Nanobody designs against bacterial 3-dehydroquinate dehydratase

The starting nanobody meets bacterial 3-dehydroquinate dehydratase mainly through CDR1 and CDR3. The structures are predictions, and every statement about binding is drawn from them without measurement. Numbering is sequential along each chain.

Target: MTTAPRILVINGPNLNMLGTREPEVYGYDTLDDIETRCRAVTDDAGAVLDWMQSNSEAVILDTIHQAVGNADWIVINAAALTHTSVAVRDALAMFNGGKIEVHLSNTHTREAFRQTSMISPVANGVVMGFGAMSYIMAIRGILEMARETETHG

Starting design: QVQLVESGGGLVQAGGSLRLSCAASGRTFFFHRMGWFRQAPGKEREFVAAISFIEDSTYYADSVKGRFTISRDNAKNTVYLQMNSLKPEDTAVYYCAASRSLSQLRGKFKGAYWGQGTQVTVSS

Predicted structure:
Amino acid sequence: MTTAPRILVINGPNLNMLGTREPEVYGYDTLDDIETRCRAVTDDAGAVLDWMQSNSEAVILDTIHQAVGNADWIVINAAALTHTSVAVRDALAMFNGGKIEVHLSNTHTREAFRQTSMISPVANGVVMGFGAMSYIMAIRGILEMARETETHG
Amino acid sequence: QVQLVESGGGLVQAGGSLRLSCAASGRTFFFHRMGWFRQAPGKEREFVAAISFIEDSTYYADSVKGRFTISRDNAKNTVYLQMNSLKPEDTAVYYCAASRSLSQLRGKFKGAYWGQGTQVTVSS
């Protein structure tokens, strides 16, 4: 039927505080600003965007479980859970669609404990270091891949 | 496709009560929030109440706190707005909304689907 992808964006702990916390590291965009930009991109393409943020690992896990069979792609900035959560990793491994890990900063320029990701081994790709544009690049990449499949398929 | 159908509006005397219902049909997965907005003639649409399905929490505009209660029935994909102690100022078209966003901006629904509205008229 439709080829427009269903994209779920998951934002982990503390990302609700973007725009006031460490702007030299994370930029000045609020999470609301980023969502607005992402939704403009998906609306323009006729794609479905679901967007969430939670400080609760359990809420994030439940969201991933609900995405099975209902979303085509997960774009995830798991924040601190990226570096610590086997539970989030295992939930993502159960998801039957594509997965892109994103970060506002380049985590390899940060503390050693941020340089290991539980998520990247189960993700199709990683986009980091571009601030809000990390999300946009991930979403536009998904949309471009869907368009190429439609064109060549 | 998501369709929202409001019901329960009508004419009521000041001090009275009404219960609005909003039934959601179609693809309802990932409805993070549902809620109610209202628009009086010549005014902007304003937030009334919302319920978050994932956070299991409720939010109210200051003008209705203590008088209005939002609730849900997940089995029926239905959200209710119980409106008590109604005032003439509550007269408006009431719109149900469902949002595909769980953001921290509780009074704003991004990516929302909207119902066609139901009229509530409170006579003095």

In CDR1, Phe30 rests against target Leu8, Asp50, Gln66, Ala67 and Asn70. In CDR3, Arg100 and Leu102 pair backbone to backbone with the target strand at Trp51 and Gln53, and Arg100 forms a salt bridge with target Asp50. Binder Ser101 and Lys110 hydrogen-bond to the helix carrying target Asp32, Glu35 and Thr36.

The first design makes the replacements Phe29→Tyr and Gly111→Leu, and predicted binding is reduced. Phe29 lies against target Gln66 and Asn70, while Gly111 grazes target Arg39. The variant has no reliable pose, so neither the hydroxyl nor the added bulk can be singled out.

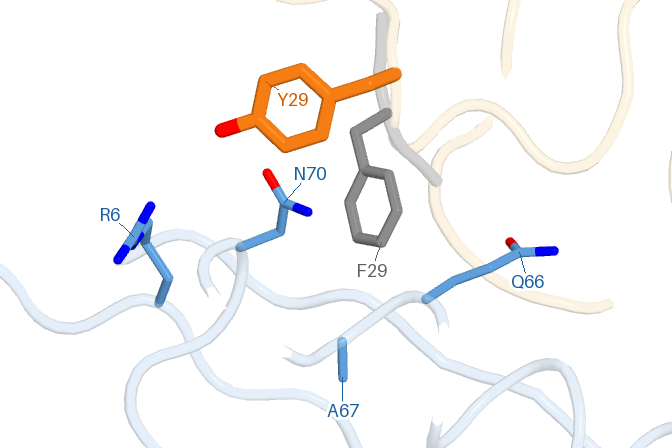
Phe29→Tyr overlaid on the earlier pose near target Gln66 and Asn70, with the old side chain gray, the new one orange and target residues blue. Throughout, dashed lines are the polar contacts of just the one model drawn; the text counts only contacts that most of the models share.

Phe30→Leu, Arg100→Asp, Ser101→Pro and Leu102→Tyr together are computed to be unfavorable. No dependable pose emerges. Aspartate would put a negative charge beside target Asp50, and proline cannot keep serine's hydrogen bond to target Glu35, so several causes are plausible.

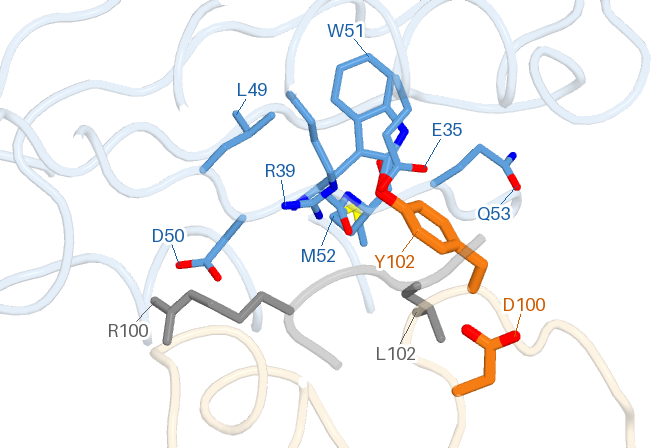
Leu102→Tyr and Arg100→Asp by target Asp50, Trp51, Met52 and Gln53.

With Phe30→Ile, Ile54→Thr and Leu105→Met, predicted binding is reduced. Ile54 only brushes target Val59 and Thr63, as Leu105 does target Asp32. The placement becomes uncertain, perhaps because isoleucine cannot cover the surface that the Phe30 ring does.

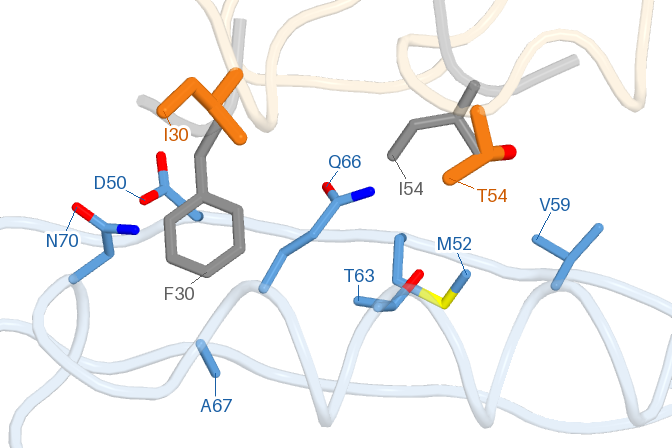
Phe30→Ile and Ile54→Thr near target Asp50, Val59, Thr63 and Gln66.

Leu102→Thr, Lys110→Arg and Gly111→Val leave predicted binding greatly improved, and this design becomes the incumbent. Thr102 keeps the backbone bond to target Trp51 and the packing on Met52, and hydrogen-bonds to the Gln53 backbone, a role suited to a small hydroxyl side chain. Arg110 shifts the salt bridge from target Asp32 to Glu35, though it nears the like-charged Arg39. Val111 has no lasting contact, while Arg100 gains a backbone hydrogen bond to target Arg39. The credit cannot be divided.

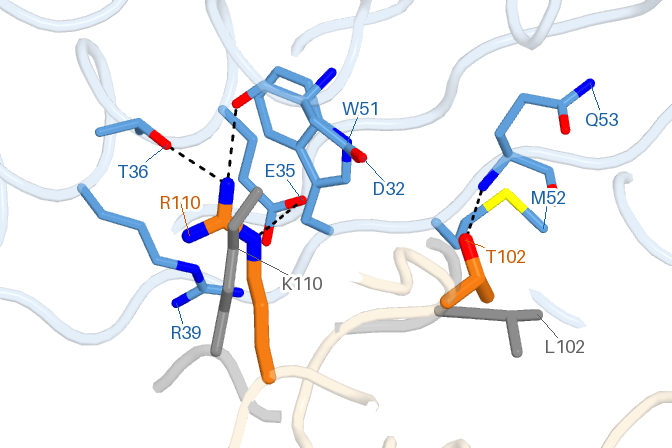
Lys110→Arg and Leu102→Thr with target Asp32, Glu35, Trp51 and Gln53.

The combination of Phe30→Tyr, Ser101→Asp and Thr102→Val is computed to be strongly unfavorable. Its pose is unresolved. Aspartate probably repels target Glu35, serine's former partner, and valine keeps threonine's shape without its hydroxyl.

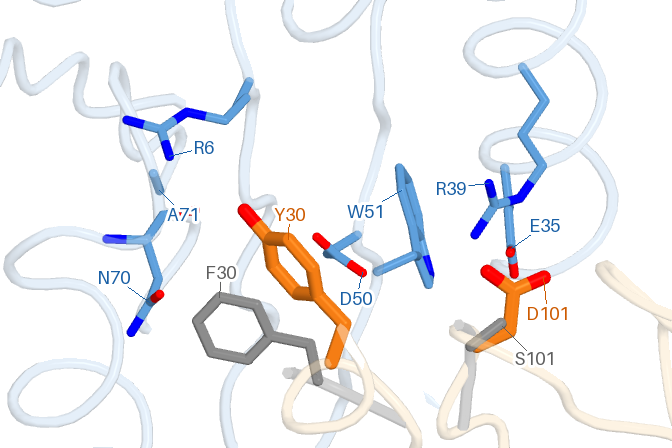
Phe30→Tyr and Ser101→Asp overlaid on the earlier pose near target Glu35, Asp50 and Asn70.

Next come His32→Phe and Ser103→Asn, and predicted binding is improved. Where histidine skims target Trp51 and Met52, phenylalanine packs against both and against Asp50, as suits a larger, nonpolar ring. Asn103 retains serine's hydrogen bond to target Glu35 and reaches Leu31. Binder Glu55 also gains a hydrogen bond to target Ser54. Both replacements join the incumbent.

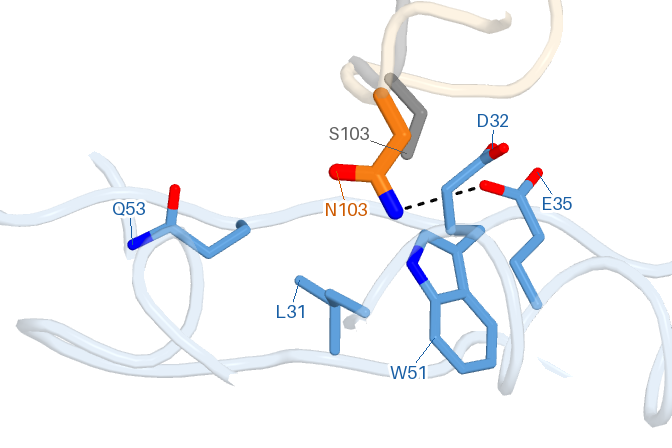
Ser103→Asn beside target Leu31, Asp32 and Glu35.

A design with Phe30→Trp, Phe32→Tyr, Arg100→Lys and Ser101→Arg is computed to be very unfavorable. It yields no trustworthy pose. Both CDR1 rings and residue 101 grow, which may crowd the interface, and lysine keeps the charge facing target Asp50 but offers fewer hydrogen bonds than arginine.

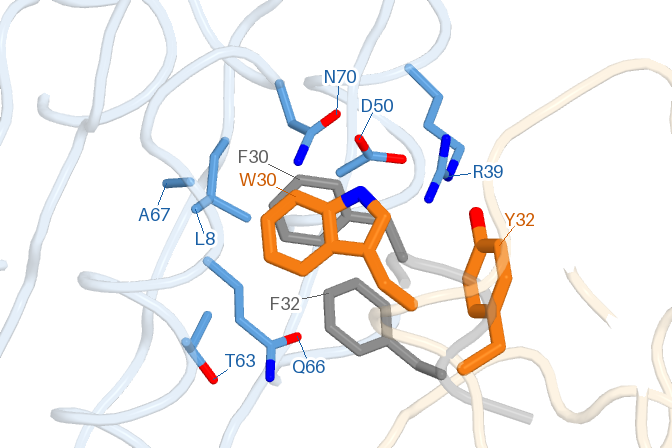
Phe30→Trp and Phe32→Tyr near target Leu8, Asp50, Thr63 and Gln66.

After Arg27→Leu, Phe32→Asn, Gln104→Thr and Arg110→Lys, predicted binding is sharply reduced. Asn32 just reaches target Asp50, giving up the ring's packing on Trp51 and Met52. Lys110 keeps the salt bridges to target Asp32 and Glu35 but loses the hydrogen bonds to Thr36 and the Asp32 backbone, suggesting that charge is only part of arginine's contribution. Positions 27 and 104 have little contact either way. Binder Thr102 also loses its hold on target Met52 and Gln53, and new CDR1 contacts with target Gln66 and Asn70 evidently do not compensate.

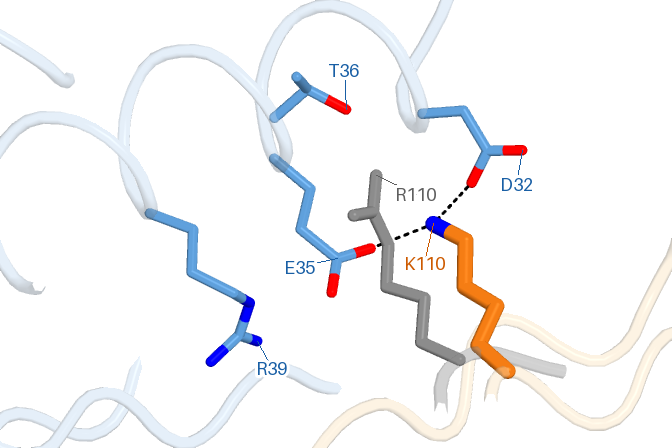
Arg110→Lys facing target Asp32, Glu35, Thr36 and Arg39.

Pairing Phe30→Tyr with Arg100→Tyr is computed to be highly unfavorable. The binder has no settled position. Tyrosine at 100 cannot form the salt bridge to target Asp50, and at 30 it may bring a hydroxyl into closely packed surroundings.

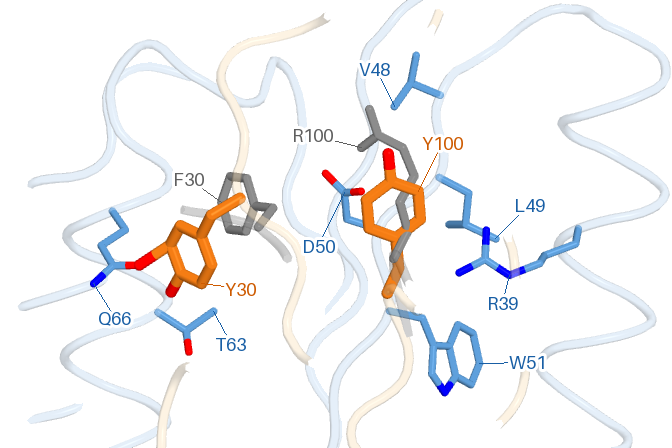
Phe30→Tyr and Arg100→Tyr near target Asp50, Trp51 and Gln66.

For Phe32→Tyr, Arg100→Pro and Arg110→Lys, predicted binding is much reduced. No reliable pose remains to show how residues 32 and 110 sit. Proline lacks both arginine's charge and a backbone NH, so it could disturb the salt bridge to target Asp50 and the pairing with Trp51.

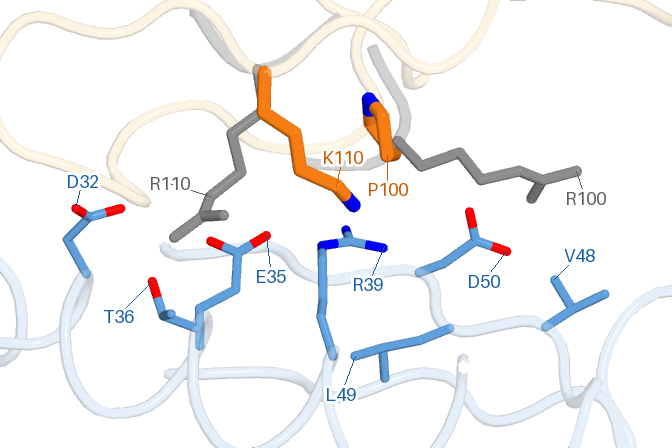
Arg110→Lys and Arg100→Pro overlaid on the earlier pose near target Asp32, Glu35 and Asp50.

Glu55→Asn with Thr102→Met is computed to be unfavorable. Asn55 loses glutamate's hydrogen bond to target Ser54 and its packing on Val59. Met102 still pairs with the target strand and touches Met52, but binder Phe30 leaves target Leu8 and Asp50, and Phe32 leaves Trp51. Arg100 gains target Val48, yet the CDR1 losses suggest a looser fit overall.

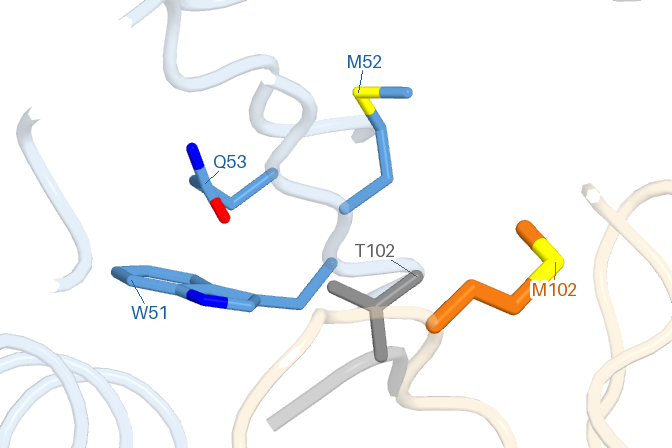
Thr102→Met against target Trp51, Met52 and Gln53.

With the single replacement Phe31→Ile, predicted binding is improved, and the incumbent takes it up. Neither side chain touches the target consistently, and binder Phe32 loses its contact with target Asp50. The contacts do not explain the gain.

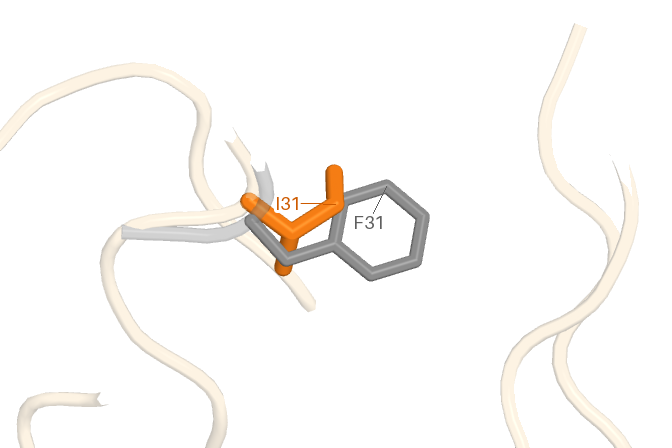
Phe31→Ile, with no target residue near enough to draw.

Phe30→Leu and Asn103→Leu leave predicted binding greatly reduced. Leu30 keeps only target Asp50, losing Leu8, Gln66, Ala67 and Asn70. Leu103 packs against target Leu31, Asp32, Glu35 and Trp51 but cannot hydrogen-bond to Glu35. That packing, and the return of Phe32 to target Asp50, apparently cannot offset the lost ring and polar bond.

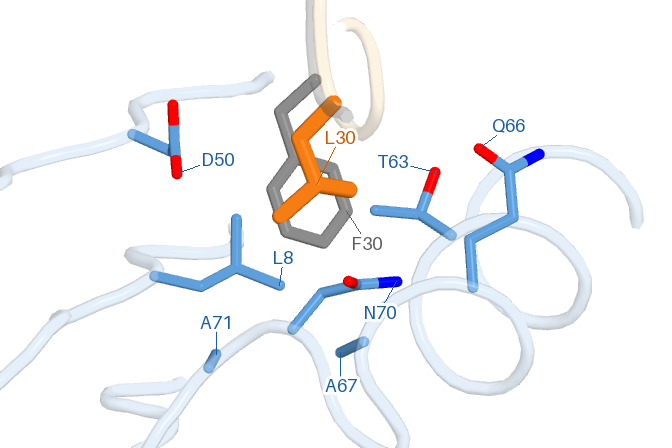
Phe30→Leu among target Leu8, Asp50, Gln66, Ala67 and Asn70.

The pair Phe53→Leu and Leu105→Gln is computed to be favorable, giving a new incumbent. Binder position 53 stays clear of the target. Gln105 rests against target Asp32, where leucine has no stable contact, and a polar amide may better suit that acidic surface.

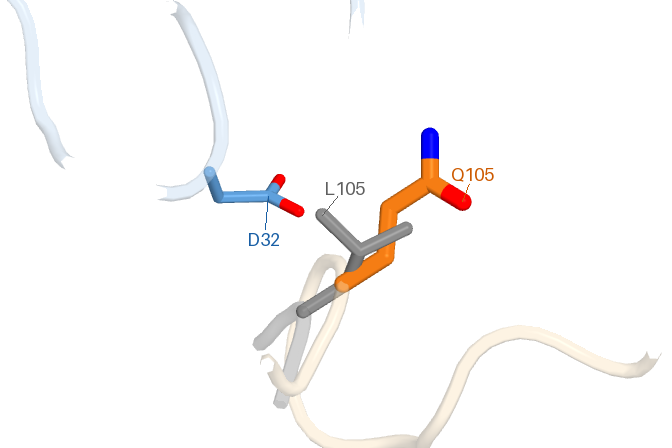
Leu105→Gln beside target Asp32.

With Phe29→Ala, Arg33→Val, Gln104→Asn and Phe109→Ser, predicted binding is improved, and all four are kept. Ala29 still touches target Asn70, so that contact needs no ring. Positions 33 and 109 remain off the interface, and Asn104 grazes target Asp32. Binder Phe32 gains target Asp50 and Ile54 gains target Met52, while Arg100 loses its bond to target Arg39 and Gln105 its packing on Asp32. The benefit may be indirect.

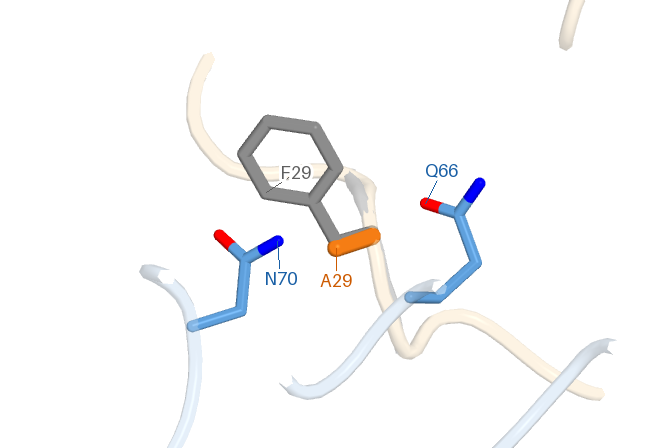
Phe29→Ala near target Gln66 and Asn70.

This last incumbent is the best design, with a confidently modelled interface and predicted binding greatly improved over the start.

Final design: QVQLVESGGGLVQAGGSLRLSCAASGRTAFIFVMGWFRQAPGKEREFVAAISLIEDSTYYADSVKGRFTISRDNAKNTVYLQMNSLKPEDTAVYYCAASRSTNNQRGKSRVAYWGQGTQVTVSS

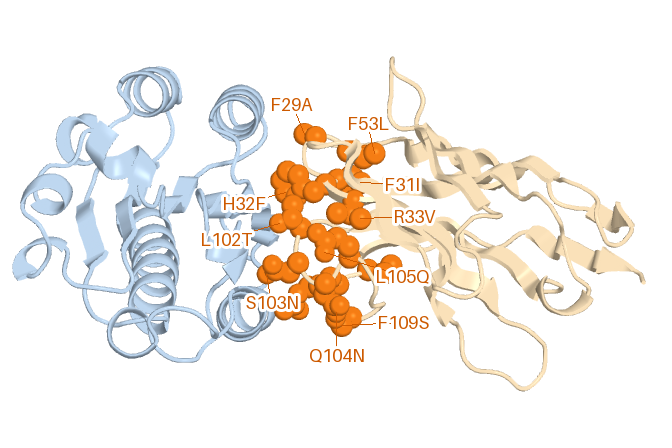
The final complex, with the target pale blue, the binder pale orange and side chains that differ from the start as orange spheres.

The predictions favor two phenylalanines in CDR1: Phe30 across target Leu8, Asp50, Gln66, Ala67 and Asn70, and Phe32 over target Asp50, Trp51, Met52 and Thr63. Along the target strand, they favor Arg100 for its salt bridge to Asp50 and a small, polar Thr102, both paired with the Trp51 backbone. The acidic target helix suits hydrogen-bond donors, with Ser101 and Asn103 at Glu35 and Arg110 spanning Asp32, Glu35 and Thr36. In CDR2, Ile54 and Glu55 add packing on target Val59, and Glu55 bonds to target Ser54.

The predictions argue against replacing Phe30, Phe32 or Arg100, placing acids beside target Glu35 or Asp50, putting proline at binder positions 100 or 101, and removing the polar groups at 102 or 103. Each warning rests on designs with several replacements. Binder positions 29, 31, 33, 53 and 109 all accept smaller side chains in designs computed to be favorable.